Side-chain choices in a minibinder against a protein tyrosine phosphatase

The starting design is a 93-residue minibinder, modelled against a protein tyrosine phosphatase.

Target sequence: MSKQVSVLFVCLGNICRSPSAEGVFRSLVEKSGLEDSIKIDSCGTGDWHIGKAPDSRATQAARKRGIDISNLRARQFVADDLDGFDYVLVMDQQNLADVTDIWRQSGGTRPELFLGYGRSHHQEVPDPYYGGTDGFEFVLDLIHEAGEGLLVDIRERLA

Starting design: DFYYRKSGGDPEYDLRRLQRMFRYLFYYYFNEYGDPNDPEFQRLLREARGIDRMSAEEIRRFYERFLRALIRRNGADHPEVQRFQRIMDRFLN

The two are predicted to dock like this:
Amino acid sequence: MSKQVSVLFVCLGNICRSPSAEGVFRSLVEKSGLEDSIKIDSCGTGDWHIGKAPDSRATQAARKRGIDISNLRARQFVADDLDGFDYVLVMDQQNLADVTDIWRQSGGTRPELFLGYGRSHHQEVPDPYYGGTDGFEFVLDLIHEAGEGLLVDIRERLA
Amino acid sequence: DFYYRKSGGDPEYDLRRLQRMFRYLFYYYFNEYGDPNDPEFQRLLREARGIDRMSAEEIRRFYERFLRALIRRNGADHPEVQRFQRIMDRFLN
């Protein structure tokens, strides 16, 4: 009987950070030969982008790394997600607060910050829409490092 | 809906949620449907740095200016401009 582990990435809009996390992590899982053991999805706490493809700049940045997220479509987080996923990983403190409020009412998998699996001192994946020197590449770097740590944790769980 | 509901007794919390949501939507609509080379859009972008310090009424007035700029650029019948209006109407009521 094969074990399966399921991972949900959550941000506000599900067009930048969480689809990038989904794409990067899927790439890591595939390179490790674990694609049949690990299910991956992403969603957003807001409802503003339901049905939309990821942000074109996020898509382009991922594509430069050989990762195609263009077929992903935004969906809203629902309480049933807390029963449907072994890991519910949020991008920032506001995402954490929003999902935790639902978790308090429904139970299930406790949401946690994605970057808790990384080695950097950064606690949150910044929203690249705010501009500045941080960009879509910086977001992908943070996601990749945390994804590596997450995969280590999942391998232990699958063992 | 979770994001549109008032807390029922914490105006500062409600204002923080409005500021956060509006900041997110401003940058999304600016990047997708704005014009970074237009002087009015450039002024709006500079002023947007202050959204976290705006009152709800200041946000409403800033939103109205931004919406007019989006309409002038994209047309009042543009589906995404109309969607932005619907989203903001739910927040500001």

Binder helix 1 runs from target Q94 and D98, past W48 and H49, to Y129 and Y130. The binder's N-terminal loop and helix 4 also meet the target loop bearing D47 and W48. All structures here are computed rather than measured, so read every effect on binding as a prediction. Each variant is made from, and compared with, the best design so far, called the baseline.

1. Problem: Binder F91, in helix 4, rests against target W48. Is F91→L likely to strengthen binding? Solution: No, it is predicted to weaken it. No reliable pose emerges, but leucine may cover the tryptophan less well than an aromatic ring does.

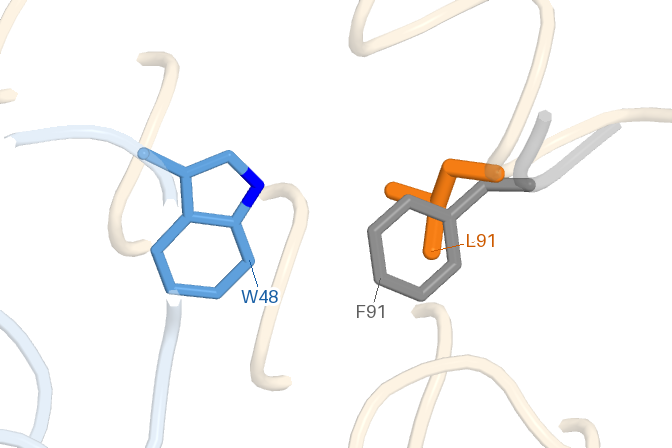
F91→L beside target W48, with the old side chain gray, the new one orange and the target blue. The close-ups each come from a single predicted structure, whose polar contacts are dashed; only those that persist from model to model count as bonds in the text.

2. Problem: Binder L25, in helix 1, also touches target W48. Report the expected outcome of L25→W relative to the baseline. Solution: Binding is likely impaired. The binder's placement becomes uncertain, perhaps because a bulky indole crowds a space that suits leucine.

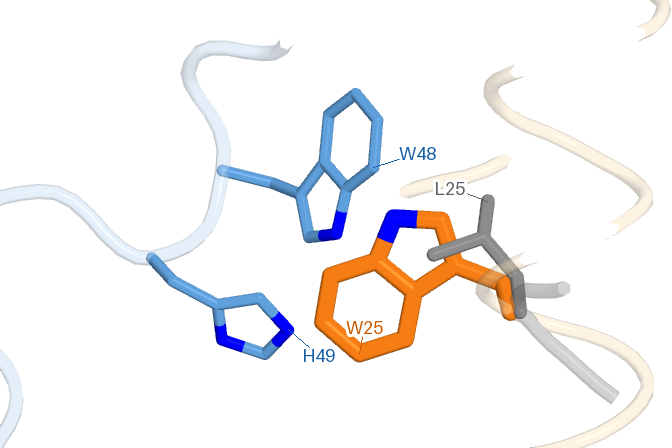
L25→W with target W48 and H49.

3. Problem: Binder R83, in helix 4, hydrogen-bonds to the backbone of target D47 and W48, near the target's like-charged K52. What verdict would you give R83→M? Solution: Unfavourable; predicted binding goes down, and the pose is unresolved. Methionine removes the charge but cannot donate those hydrogen bonds, which may matter more.

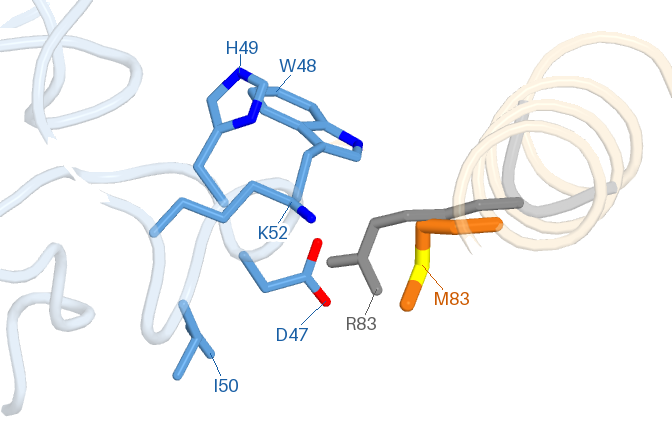
R83→M with target D47, W48 and K52.

4. Problem: Binder Y3, in the N-terminal loop, contacts target L12, T45, W48 and D98, hydrogen-bonding to the last. Is Y3→R likely to strengthen binding? Solution: No, weaker binding is expected. The new contacts cannot be assigned; a charged side chain may suit this partly nonpolar patch poorly, despite the nearby aspartate.

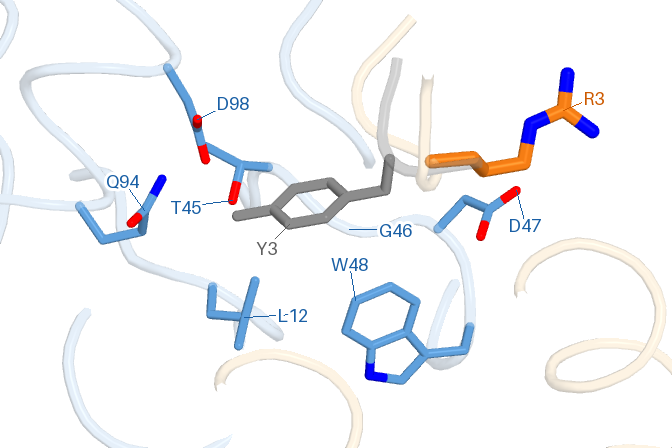
Y3→R with target L12, T45, W48 and D98.

5. Problem: Binder Y24, in helix 1, lies against target L12, W48, H49 and D127 and hydrogen-bonds to H49. Report the expected outcome of Y24→N. Solution: Likely impaired relative to the baseline. The model gives no dependable arrangement, and asparagine is probably too short to span the surface that tyrosine covers.

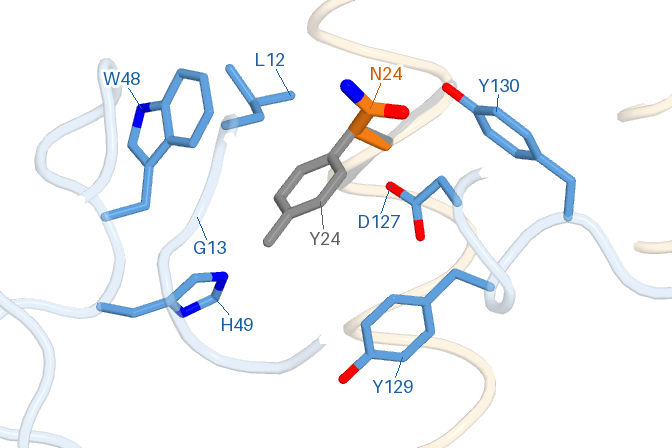
Y24→N, laid onto the baseline's pose, with target L12, W48, H49 and D127.

6. Problem: Binder I87, in helix 4, leans on target W48. What verdict would you give I87→V? Solution: Neutral; predicted binding is about flat, and isoleucine stays. Valine keeps the contact, suggesting that the extra carbon adds little. Binder D1 also loses its closeness to the like-charged target D47, without evident benefit.

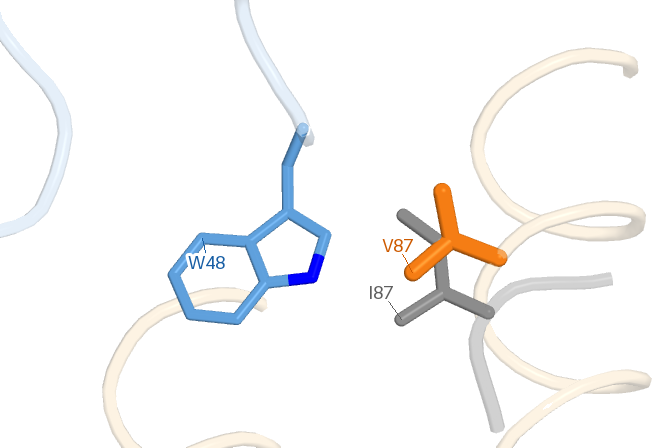
I87→V beside target W48.

7. Problem: Binder M21, in helix 1, sits against target W48. Is M21→F likely to strengthen binding? Solution: No, the prediction is for weaker binding. The complex is not modelled with confidence; possibly a rigid ring cannot settle where flexible methionine does.

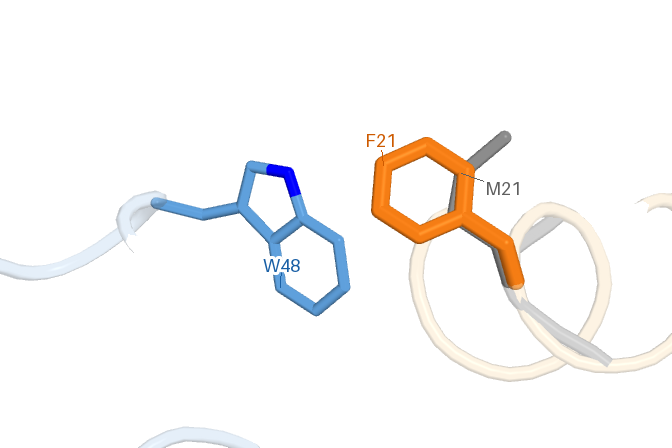
M21→F, overlaid on the baseline's pose, beside target W48.

8. Problem: Binder R23, in helix 1, lies along target Y130. Report the expected outcome of R23→W. Solution: Binding is likely impaired. An aromatic partner for tyrosine is chemically plausible, and without a trustworthy pose the contacts do not explain the loss.

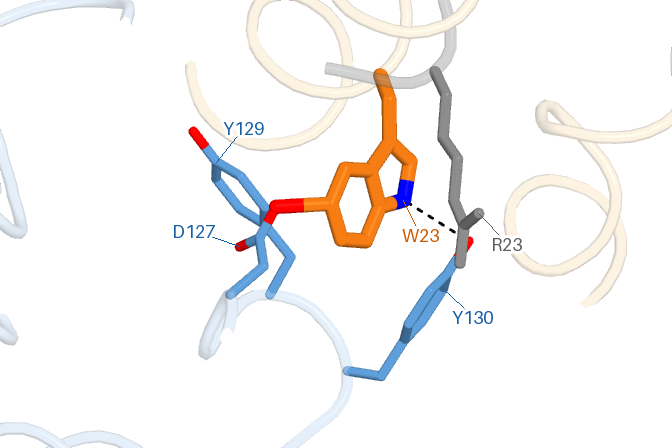
R23→W with target D127, Y129 and Y130.

9. Problem: Binder F2, in the N-terminal loop, touches target D98. What verdict would you give F2→P? Solution: Unfavourable; computed binding goes down. The binder finds no clear position. Proline removes the aromatic surface and restricts the backbone, and either could unsettle this loop.

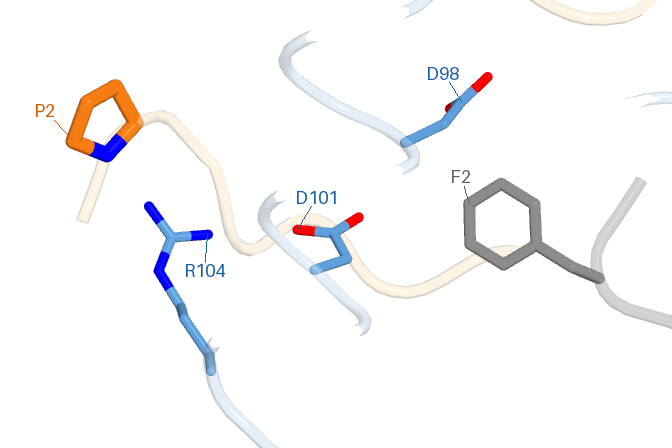
F2→P, placed on the baseline's pose, with target D98, D101 and R104.

10. Problem: Binder Y3 still contacts target L12, T45 and W48 and hydrogen-bonds to D98. Is Y3→L likely to strengthen binding? Solution: Yes, it is predicted to, and this variant becomes the baseline. Leucine settles against target G46 and W48. Binder R83 gains packing against target W48, while binder Y4 loses its hydrogen bond to that residue and binder N31 leaves target R57. Given the arginine result, a compact nonpolar side chain seems to suit this spot better than a longer one with a polar tip.

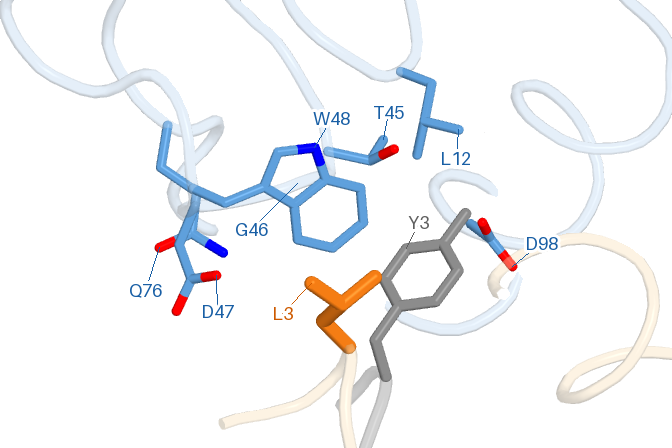
Y3→L with target L12, T45, G46, W48 and D98.

11. Problem: With L3 in place, binder I87 still meets target W48. Report the expected outcome of I87→V in this setting. Solution: Likely comparable to the baseline, so the mutation is not kept. Valine again preserves the contact. Binder R83 loses its hydrogen bonds to the backbone of target D47 and W48, which suggests that those bonds alone do not explain the methionine result.

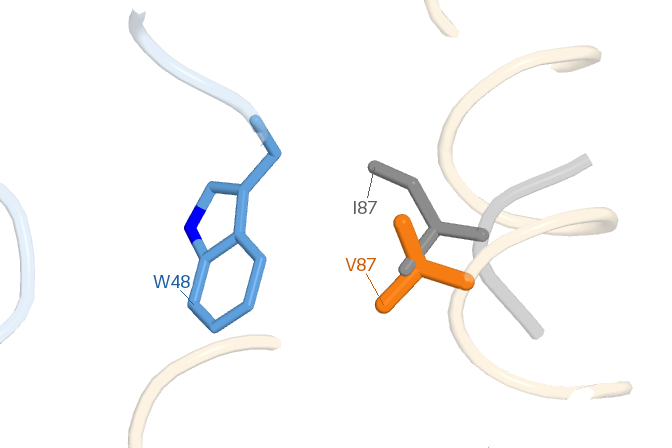
I87→V with target W48.

12. Problem: Binder R83 now rests on target W48 and hydrogen-bonds to the backbone of D47 and W48. What verdict would you give R83→H? Solution: Favourable; predicted binding goes up, and H83 joins L3 in the baseline. Histidine keeps the bond to the target W48 backbone, and binder Y4 regains its bond to W48. Histidine may fit because it is more compact than arginine and, unlike methionine, can donate a hydrogen bond.

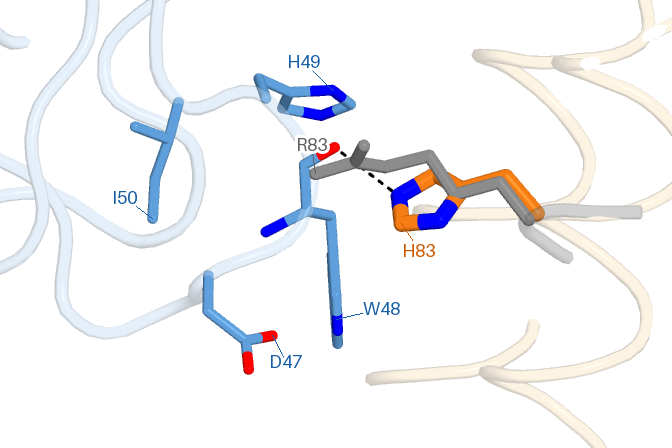
R83→H with target D47, W48, H49 and I50.

13. Problem: Binder F91 holds its ring against target W48. Is F91→Y likely to strengthen binding? Solution: No, it is expected to weaken it. Tyrosine only grazes W48. Binder L3 shifts from target G46 and W48 to T45 and D98, and binder Y4 trades its hydrogen bond to target W48 for packing. Since leucine also fares worse at position 91, the site appears to prefer an aromatic ring without a hydroxyl.

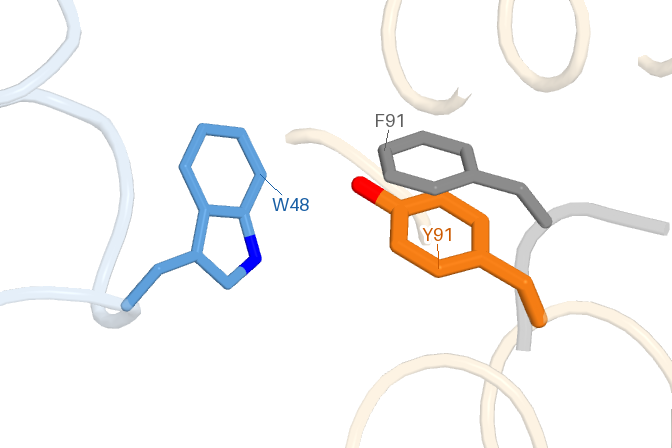
F91→Y beside target W48.

14. Problem: Binder I87 remains in contact with target W48. Report the expected outcome of I87→Y. Solution: Likely severely impaired relative to the baseline, with no credible pose. Isoleucine and valine perform alike here, so tyrosine probably overfills a space suited to a small aliphatic group.

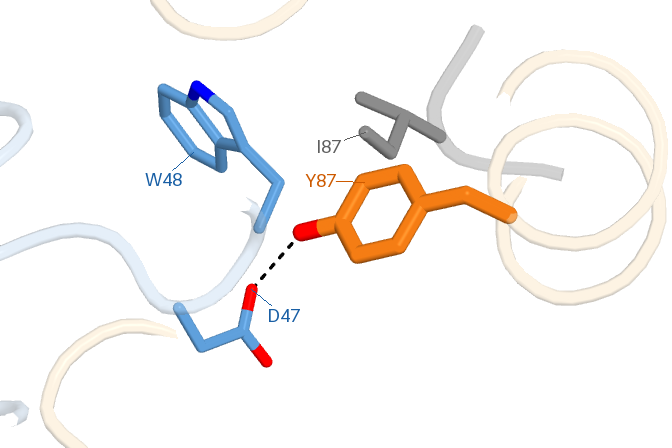
I87→Y with target D47 and W48.

15. Problem: Binder Y28, in helix 1, contacts target I15 and H49 and hydrogen-bonds to K52. What verdict would you give Y28→E? Solution: Strongly unfavourable; predicted binding falls sharply, and the binder cannot be placed reliably. Glutamate could in principle pair with the lysine, but losing the ring and putting a charge beside target I15 probably costs much more.

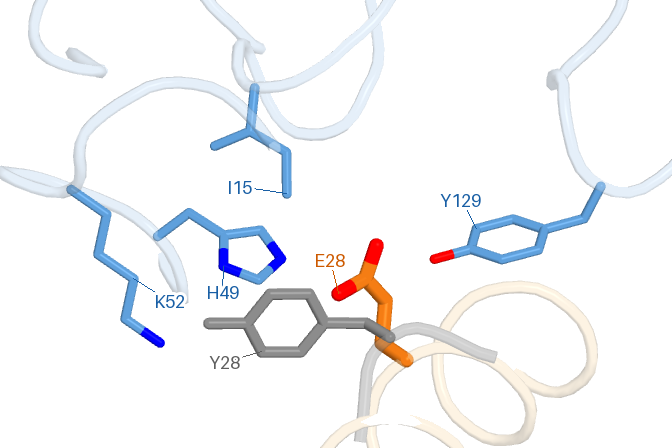
Y28→E with target I15, H49, K52 and Y129.

16. Problem: Binder R20, in helix 1, forms a salt bridge with target D98 in the starting design, but in the baseline it only brushes target Q94. Is R20→Y likely to strengthen binding? Solution: Yes, a large gain is predicted, and the mutation is kept. Tyrosine packs against target L12, D92 and Q94 and hydrogen-bonds to D92 and N95. Its ring probably fills underused space while its hydroxyl anchors it among polar groups.

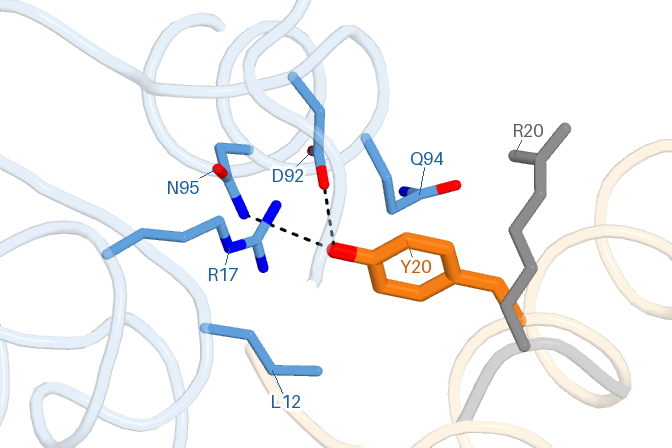
R20→Y with target L12, D92, Q94 and N95.

The best design overall carries Y3→L/R20→Y/R83→H and is predicted to bind far better than the starting design.

Final design: DFLYRKSGGDPEYDLRRLQYMFRYLFYYYFNEYGDPNDPEFQRLLREARGIDRMSAEEIRRFYERFLRALIRRNGADHPEVQHFQRIMDRFLN

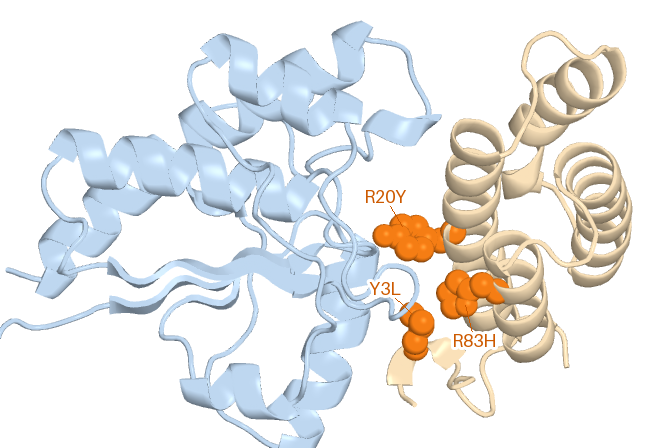
The whole final complex, with the target pale blue, the binder pale orange and the side chains of Y3→L/R20→Y/R83→H as orange spheres.

Against this target, the predictions favour surrounding its W48 with closely fitted nonpolar side chains: binder L3, M21, L25, F91, and isoleucine or valine at 87. At the edge of that cluster they favour a compact hydrogen-bond donor, binder H83, facing the target backbone. Along helix 1 they favour tyrosines that both pack and hydrogen-bond: binder Y20 by target L12, D92 and N95, binder Y24 by target W48 and H49, and binder Y28 by target I15, H49 and K52.

On the binder, the predictions argue against bulky rings at 21, 25 and especially 87, leucine or tyrosine at 91, and trading Y24 or Y28 for a smaller polar or charged residue. They also disfavour proline at 2, arginine at 3, tryptophan at 23 and methionine at 83.